# Design review: an antibody Fv against bacterial single-stranded DNA-binding protein

Target, bacterial single-stranded DNA-binding protein: MISSEYVVKKSNDKDLHLIIELGLPESDPTSETGDYRCKFSVLALDIDEYIYGVDAIQSYCMALKRFNFLVNDVISEGGKFYYPGFLDIEVDILATYF

Starting Fv: VH: QVQLQQSGDDLVKPGASVKLSCKASGYSFKLHYIDWIKQRPGQGLEWIGRIYPYDGNTYYNEIFKGKATLTVDISSSTAYIQLSSLSSEDSAVYFCARLRAKPGALYYWGQGTSVTVSS VL: DIQMTQSPASLSASVGETVTITCRTSGDIRKELAWYQQKQGKSPQLLVYNADNLVDGVPSRFSGSGSVTQYTLKISSLQPEDFGNYYCQHTGGKPPTFGGGTKVEIK

Co-folded model of the target and the binder:
Amino acid sequence: MISSEYVVKKSNDKDLHLIIELGLPESDPTSETGDYRCKFSVLALDIDEYIYGVDAIQSYCMALKRFNFLVNDVISEGGKFYYPGFLDIEVDILATYF
Amino acid sequence: QVQLQQSGDDLVKPGASVKLSCKASGYSFKLHYIDWIKQRPGQGLEWIGRIYPYDGNTYYNEIFKGKATLTVDISSSTAYIQLSSLSSEDSAVYFCARLRAKPGALYYWGQGTSVTVSS
Amino acid sequence: DIQMTQSPASLSASVGETVTITCRTSGDIRKELAWYQQKQGKSPQLLVYNADNLVDGVPSRFSGSGSVTQYTLKISSLQPEDFGNYYCQHTGGKPPTFGGGTKVEIK
């Protein structure tokens, strides 16, 4: 399980603490086609789901795409990302992670 | 408050198409699947498919491929199901639903839309 | 696809009785199973998730159990408001199929 914590600031809203978790890819025990799945979890946003792929690498890549989608959605709603303890310095997640 | 508000009931003719809506509110519409479920009168629940609103990616139950088409309009936070070539077998209540992370199951349900296909 | 076989298809019981509904699966679903209650004319309501976790606000007379290929929903001290249909679902499935349902009638 890979995990990182961020603080999201949005004007007029209370700060939102996000813990973003990515599970290691695993084979789907019920797949007849041998698919893989990777957990993507952001409980503060009510997200805890398996992301499927045809193999382990694809499932992991698809989970990273969900992280990218989440960041884009937060930014489109006026949110800005920070590391905990460094709330003066905005993190450009899109430029530095993707 | 998470809410899924579905469109009103429809009476439609055989061979026509119908498009049902599910308007979402109270959460980040783009980041959560919307599932669709069919229930014929006096019958059980059948899972139709799901759509991820951010990119429009869909997954269908094989028996509904060619019958159901799932779409979204992000600007209005609305999911749609279109049912084509309607027959009496399509007369049912159609639900939209969304997972909740805890419990990892369909927790939020729309009120359902009844479709009646009359001869 | 994992096949979900619910039994019984229907049952009748008196208020105060304990009833058990079974969901058998064609393969190991690793407790990725939910139970739903649907009262006539209403949307389904989630009762149990991950086979044995009760949703907050659901009366404690409901309980889920099971593993691998056999799962049960138990209703202790049946109440008049418990009549309706009950469905299991393979929540981790692709597709996440429902069982055929169990109709519970109160005598």
């Amino acid at each position: 399980m890979i995990s990182s914590e961020y603080v999201v600031k949005k004007s007029n809203d209370k700060d939102l603490h996000l813990i973003i978790e990515l599970g290691l890819p695993e084979s789907d025990p019920t797949s007849e086609t041998g698919d893989y799945r990777c957990k993507f979890s952001v409980l503060a946003l009510d997200i805890d789901e398996y992301i499927y792929g045809v193999d382990a690498i694809q499932s992991y890549c698809m989970a990273l795409k969900r992280f990218n989608f989440l960041v884009n959605d937060v930014i489109s709603e006026g949110g800005k990302f920070y590391y905990p303890g460094f709330l003066d310095i905005e993190v450009d997640i899109l430029a530095t992670y993707f | 408050q998470v809410q899924l508000q579905q469109s009103g009931d429809d009476l439609v003719k055989p061979g026509a198409s119908v498009k049902l809506s599910c308007k979402a509110s109270g959460y980040s519409f783009k980041l959560h699947y919307i599932d669709w479920i069919k229930q014929r009168p006096g019958q059980g629940l059948e899972w139709i498919g799901r759509i991820y609103p951010y990119d429009g990616n869909t997954y269908y139950n094989e028996i509904f491929k060619g019958k159901a088409t799932l779409t979204v309009d992000i600007s209005s936070s609305t999911a749609y199901i279109q049912l084509s070539s309607l027959s009496s077998e399509d007369s049912a209540v159609y639900f939209c639903a969304r997972l909740r992370a805890k419990p990892g199951a369909l927790y939020y349900w729309g009120q359902g839309t009844s479709v009646t296909v009359s001869s | 696809d994992i096949q979900m076989t619910q039994s019984p298809a229907s049952l009748s019981a008196s208020v105060g009785e304990t009833v058990t509904i079974t969901c058998r699966t064609s393969g190991d679903i690793r407790k990725e199973l939910a139970w739903y209650q649907q009262k006539q004319g209403k949307s389904p309501q989630l009762l149990v998730y991950n086979a044995d976790n009760l949703v907050d606000g659901v009366p404690s007379r409901f309980s889920g159990s099971g593993s691998v290929t056999q799962y049960t929903l138990k209703i202790s001290s049946l109440q008049p408001e418990d009549f309706g249909n009950y469905y299991c679902q393979h929540t981790g499935g692709k597709p996440p199929t429902f069982g055929g349902g169990t109709k519970v009638e109160i005598k």

All structures and binding effects described here were computed, and none was measured.

## CDR-H1, CDR-H2 and the light-chain loops

The first design substituted L to F at heavy position 31, in CDR-H1 (numbering is sequential along each chain). Predicted binding was greatly reduced, so the starting Fv remained the current lead. Heavy L31 had nestled among target I47, F69, L70 and D73, whereas the variant could not be placed reliably. This largely hydrophobic pocket probably had too little room for a rigid ring.

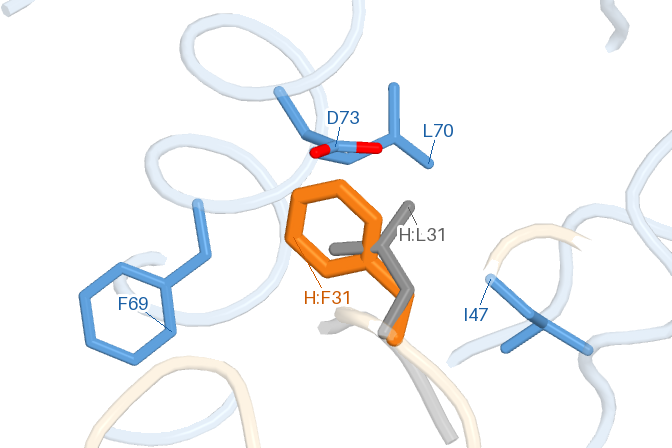
L to F at heavy position 31, overlaid on the earlier pose, with the old side chain gray, the new one orange, and target I47, F69, L70 and D73 blue. Dashes in these pictures mark polar contacts in a single prediction; the description keeps to bonds found in a majority of the models.

Y to F at heavy position 54, in CDR-H2, came with H to L at light position 90, in CDR-L3. The predicted effect was strongly negative. Heavy Y54 had rested against target F69 and light H90 against target T30, and no dependable complex emerged without them. Both substitutions removed polar groups, and either could have been responsible.

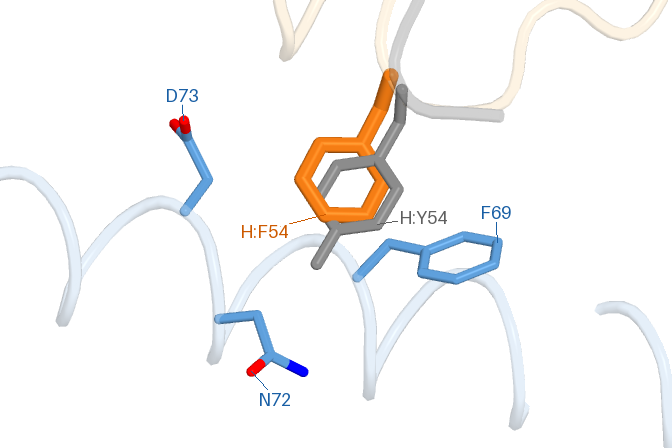
Y to F at heavy position 54, beside target F69, N72 and D73.

Combining N to D at heavy position 57, in CDR-H2, with R to G at light position 30, in CDR-L1, sharply reduced predicted binding. Heavy N57 had made no lasting contact, while light R30 had lain against target P29, close to the like charge of target R37. The variant's binding mode was uncertain. Any relief of that repulsion may have been outweighed by lost packing, a looser loop or the added acid.

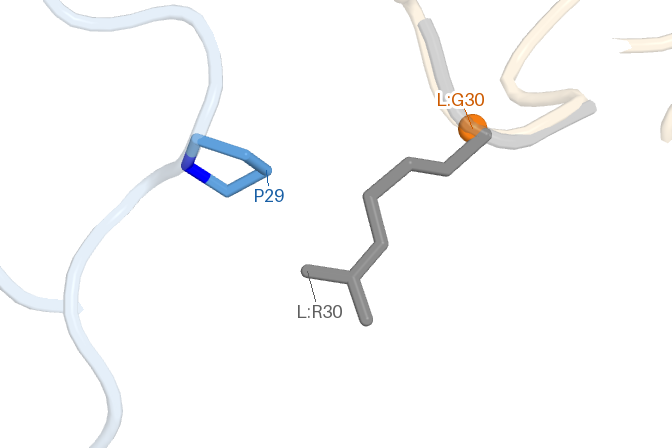
R to G at light position 30, overlaid on the earlier pose near target P29.

## The CDR3 loops

Two CDR-H3 substitutions followed, L to I at heavy position 99 and K to G at heavy position 102. Predicted binding improved, and this design became the current lead. Heavy K102 had touched target L43 and formed a salt bridge with target D48, which the glycine only grazed. The faint contact at heavy position 99 moved from target D46 to D48.

Nearby, heavy R100 gained packing and a salt bridge with target D46, and heavy P103 settled against target D48, while heavy H32 and A101 lost their hydrogen bonds to target D46. The benefit may have come from a rearranged loop, though neither substitution could be credited alone.

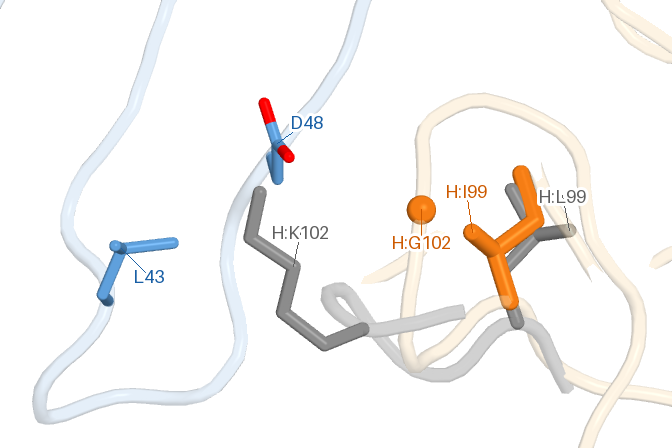
K to G at heavy position 102 and L to I at heavy position 99, with target L43 and D48.

P to L at light position 95, in CDR-L3, had a positive predicted effect and was carried forward. Neither residue engaged the target consistently. A backbone hydrogen bond to target Y52 passed from light G92 to light G93, and heavy H32 lost contact with target I47. Since proline restricts the backbone, its removal may have let the loop sit more comfortably.

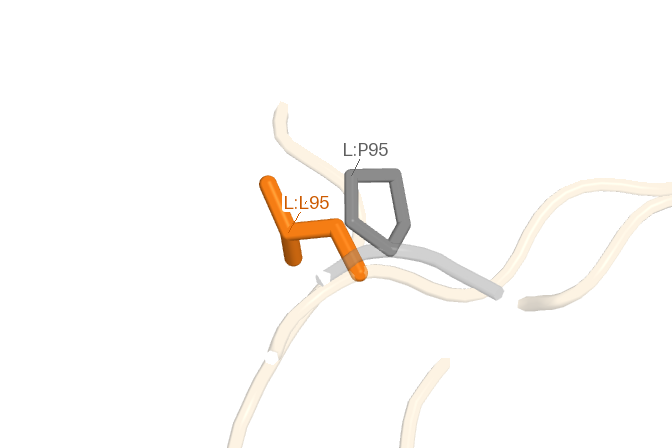
P to L at light position 95, with no target residue near enough to be drawn.

## CDR-H2 at target R66 and F69

The next design paired Y to D at heavy position 52, in CDR-H2, with R to W at light position 30. Predicted binding was far lower than for the current lead. Heavy Y52 had lain across target R66 and F69, and the aspartate exchanged that packing for a salt bridge to R66. Light W30 kept the contact with target P29.

Heavy Y33 lost its hydrogen bond to target R66, and heavy D55 lost touch with target F69. New contacts from heavy S28 to target D73 and from heavy L31 to target I47 and R66 did not compensate. A charge pair may have been a poor replacement for an aromatic surface, although the tryptophan could also have contributed.

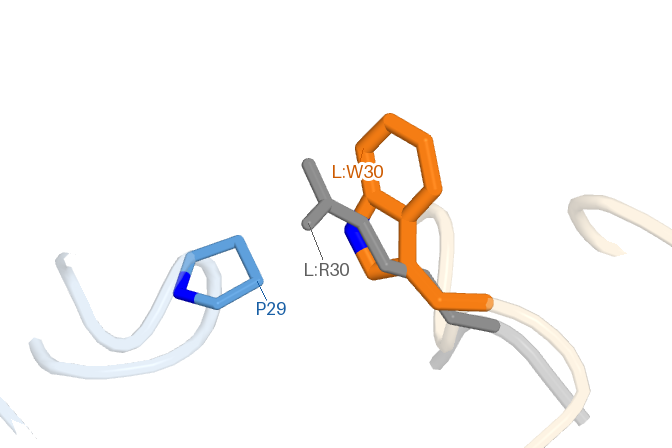
R to W at light position 30, next to target P29.

Y to T at heavy position 52, together with R to L at heavy position 98 in CDR-H3, had a large negative predicted effect. The design gave up both the ring against target R66 and F69 and the arginine's salt bridge to target D46, and it found no convincing orientation. Threonine covers little surface and leucine cannot pair with an acid, so both losses were plausible causes.

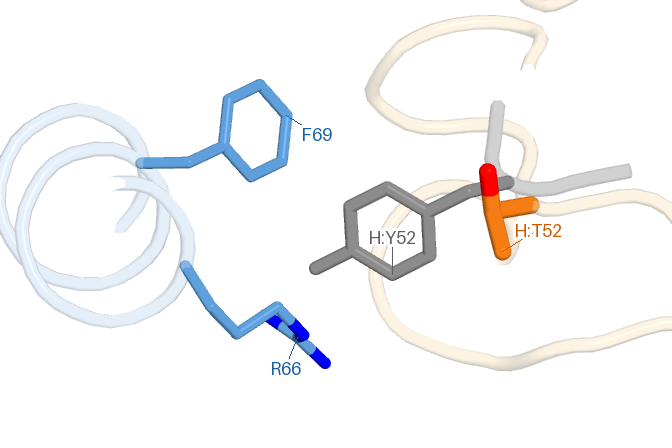
Y to T at heavy position 52, with target R66 and F69.

On its own, Y to E at heavy position 54 greatly reduced predicted binding. The glutamate still reached target F69, while heavy S28 gained a hydrogen bond to target D73 and heavy H32 regained target I47. The contacts alone therefore did not explain the loss. A carboxylate was probably ill suited to a phenyl ring, especially with acidic target D73 nearby.

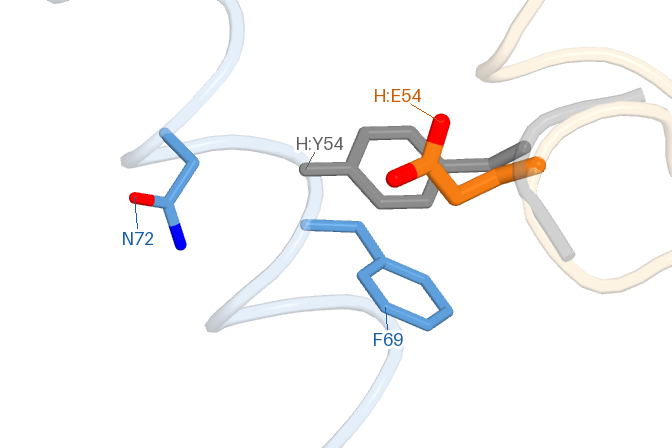
Y to E at heavy position 54, alongside target F69 and N72.

## The CDR3 loops and CDR-L1 along the target's strands

P to K at heavy position 103 and P to R at light position 96 altered both CDR3 loops. Predicted binding improved, and both substitutions joined the current lead. Heavy P103 had leaned on target D48 and Y50, yet neither new side chain held a stable contact.

Heavy L31 and H32 picked up target I47, and heavy H32 traded packing against target D46 for a hydrogen bond to its backbone. Heavy R100 let go of target D46, salt bridge included. The gain seemed indirect, perhaps reflecting freer loops or added positive charge near an acidic surface.

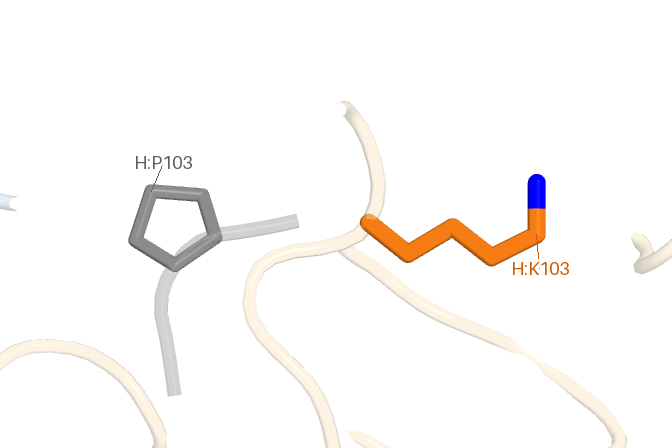
P to K at heavy position 103, with the earlier binder overlaid on the new pose and no target residue close enough to show.

Within CDR-L3, H to G at light position 90 was combined with K to S at light position 94. The predicted effect was strongly negative. The glycine lost the histidine's contact with target T30. The serine stayed against target Y52 but could not reproduce the lysine's salt bridge to target D35. Shortening these side chains probably weakened the loop's hold, in unknown proportions.

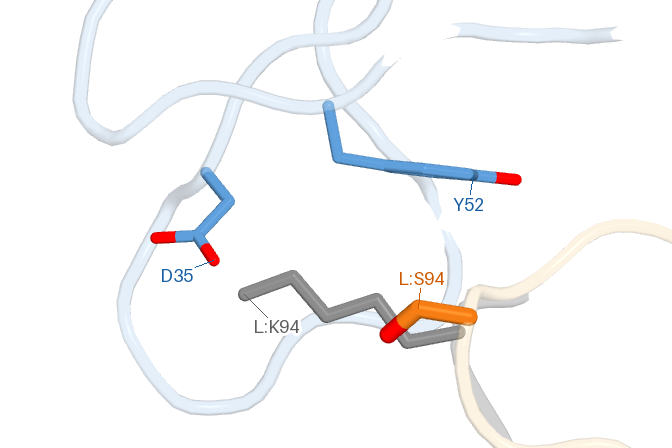
K to S at light position 94, near target D35 and Y52.

With G to W at heavy position 102 and E to Q at light position 32, in CDR-L1, predicted binding was severely reduced. Heavy G102 had made a backbone hydrogen bond to target D48, and light E32 a salt bridge to target R37. The variant yielded no trustworthy placement. Tryptophan may have crowded the target strand, while neutral glutamine could not preserve the charge pair.

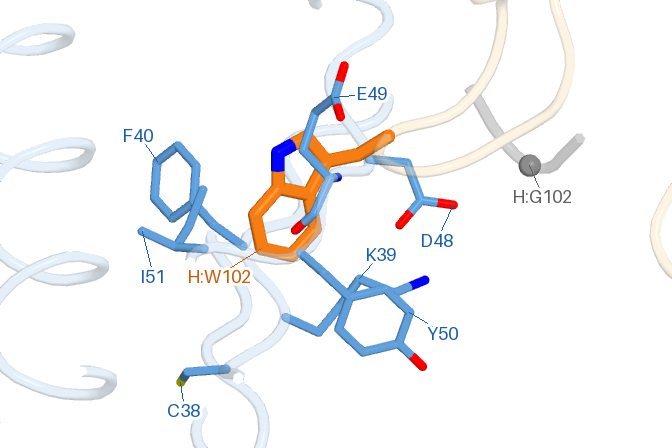
G to W at heavy position 102, overlaid on the earlier pose by target C38 to F40 and D48 to I51.

## The target helix around F69

Y to M at heavy position 54 reduced predicted binding, though less severely than glutamate had. Methionine maintained the contact with target F69. A neutral, hydrophobic chain thus seemed more tolerable than an acid, but it probably lacked something supplied by tyrosine's flat ring or hydroxyl.

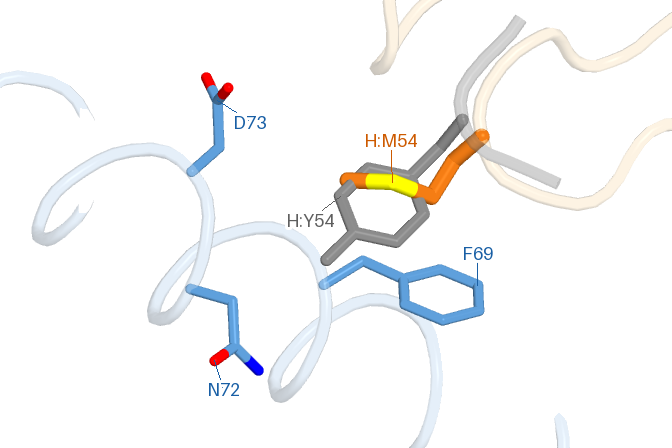
Y to M at heavy position 54, with target F69, N72 and D73.

Another design carried Y to F at heavy position 52 and Y to I at heavy position 54. Its predicted effect was large and negative. Heavy F52 retained target R66 but lost F69, which heavy I54 still touched. Hydrophobic character alone appeared insufficient for this pair, although the missing hydroxyls could not be separated from the change in shape.

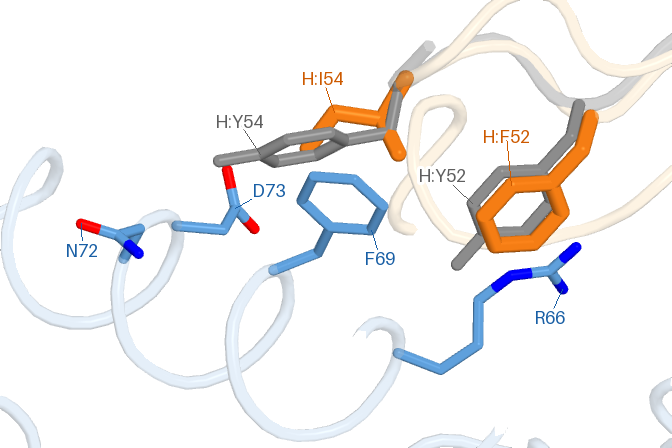
Y to F at heavy position 52 and Y to I at heavy position 54, facing target R66, F69, N72 and D73.

L to M at heavy position 31, made alongside Y to F at heavy position 54, greatly reduced predicted binding. The methionine kept target I47, F69 and L70 but lost D73, which gained a hydrogen bond from heavy S28. Heavy F54 remained against target F69. Both designs containing heavy F54 fared badly, hinting that the hydroxyl mattered, but each carried a second substitution.

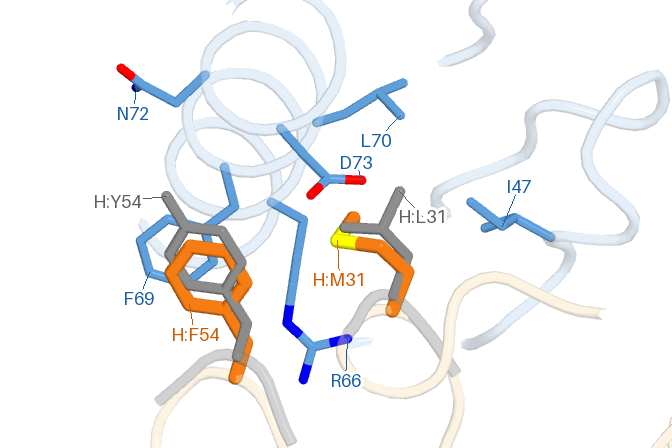
L to M at heavy position 31 and Y to F at heavy position 54, among target I47, R66, F69, L70, N72 and D73.

## The CDR-H3 tip, CDR-L3 and CDR-H2

G to K at heavy position 102 and R to W at light position 96 left predicted binding essentially unchanged, and the current lead was retained. The restored lysine kept the backbone hydrogen bond to target D48 and reached target L43 again. Light position 96 still had no persistent contact. Unless opposing effects cancelled, neither heavy G102 nor light R96 was essential in this setting.

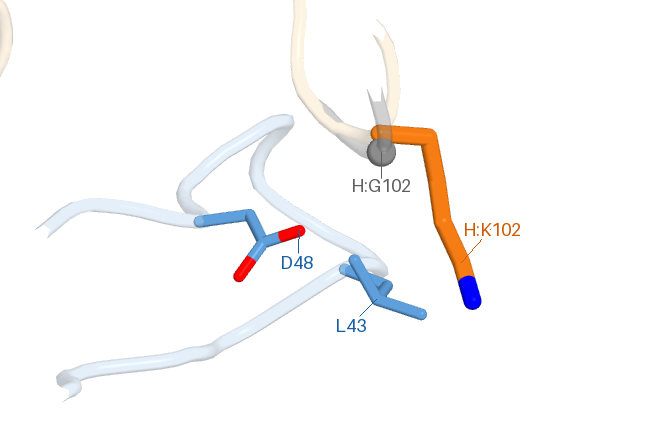
G to K at heavy position 102, beside target L43 and D48.

For G to Y at heavy position 102 with K to M at light position 94, the predicted effect was strongly negative. The tyrosine made no sustained contact, and the backbone hydrogen bond to target D48 shifted to heavy K103. The methionine lay against target D35 and Y52 without the former salt bridge.

Heavy R100 gained contact with target D46 and light E32 a hydrogen bond to target Y50. However, heavy K30 and L31 lost packing against target D73 and I47, respectively, and heavy H32 lost its bond to the target D46 backbone. The missing charge, a displaced CDR-H3 or both may have been responsible.

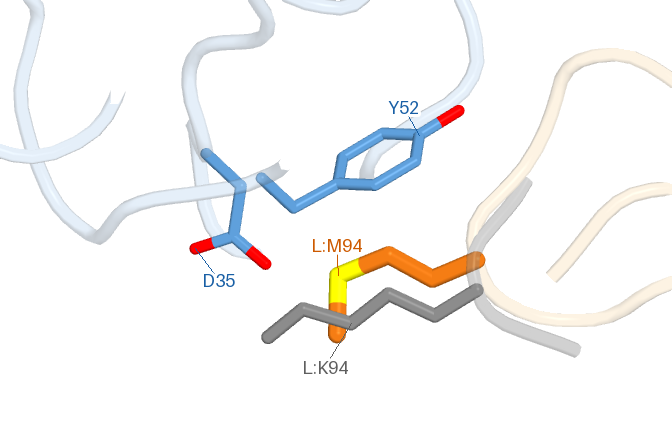
K to M at light position 94, with target D35 and Y52.

Y to I at heavy position 52 was then paired with G to D at light position 93, in CDR-L3. Predicted binding was sharply reduced. The tyrosine had covered target R66 and F69, and the glycine had just brushed target D28, T30 and Y52. The new complex could not be modelled with confidence. Beyond the loss of the ring, an aspartate near target D28 may have introduced crowding or repulsion.

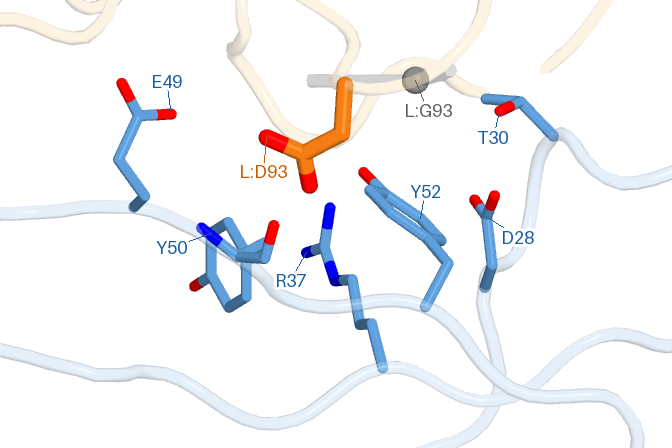
G to D at light position 93, overlaid on the earlier pose among target D28, T30, R37, E49, Y50 and Y52.

D to V at heavy position 55, in CDR-H2, had a negative predicted effect. Both side chains touched target F69, so the contacts offered no explanation. Aspartate may simply have suited the loop's turn better than branched valine.

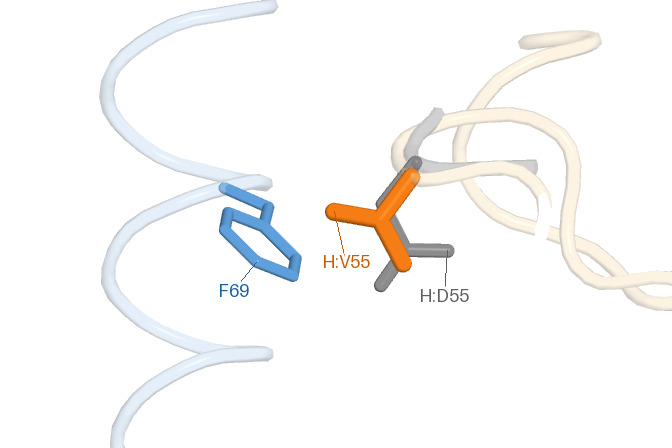
D to V at heavy position 55, next to target F69.

## The whole interface

The best design carried L to I at heavy position 99, K to G at heavy position 102, P to K at heavy position 103, P to L at light position 95 and P to R at light position 96. Its predicted binding was greatly improved over the starting Fv, and its interface was modelled with confidence.

Its sequence: VH: QVQLQQSGDDLVKPGASVKLSCKASGYSFKLHYIDWIKQRPGQGLEWIGRIYPYDGNTYYNEIFKGKATLTVDISSSTAYIQLSSLSSEDSAVYFCARIRAGKGALYYWGQGTSVTVSS VL: DIQMTQSPASLSASVGETVTITCRTSGDIRKELAWYQQKQGKSPQLLVYNADNLVDGVPSRFSGSGSVTQYTLKISSLQPEDFGNYYCQHTGGKLRTFGGGTKVEIK

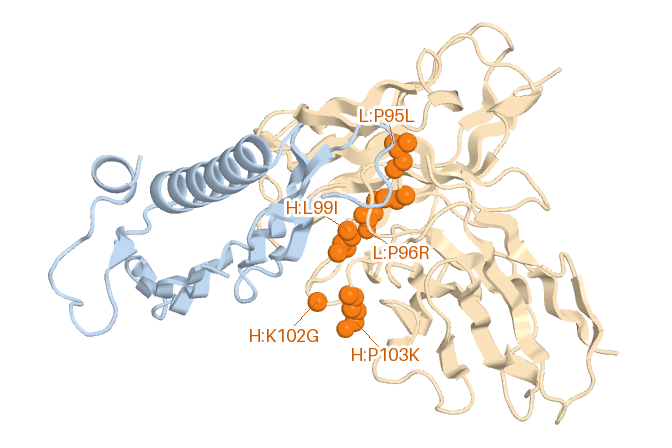
The final complex, with the target pale blue, the binder pale orange and the side chains that differ from the start as orange spheres.

At the target helix, the predictions favored leucine at heavy position 31, fitted among target I47, F69, L70 and D73. They also favored tyrosines at heavy positions 52 and 54 and aspartate at heavy position 55, all gathered around target F69. Single substitutions supported the choices at 31, 54 and 55, whereas the case for 52 rested on paired changes. Heavy Y33 added a hydrogen bond to target R66.

Around that patch, the favored design matched charges: heavy K30, R50 and R98 paired with target D73, E49 and D46, and light R30, E32 and K94 with target E26, R37 and D35. Every design that removed one of these side chains had much lower predicted binding, though always with a second substitution, and heavy K30 and R50 were never varied. Heavy H32, A101 and G102 secured target L45, D46 and D48 through hydrogen bonds involving the backbone, and light H90 rested on target T30.

The predictions argued against phenylalanine at heavy position 31 and an acid at heavy position 54, and more tentatively against large aromatics at heavy position 102, an acid at light position 93 or replacing light H90. They favored preserving the leucine, tyrosines and charge pairs while adjusting CDR3 positions at the margins of the interface, including the prolines.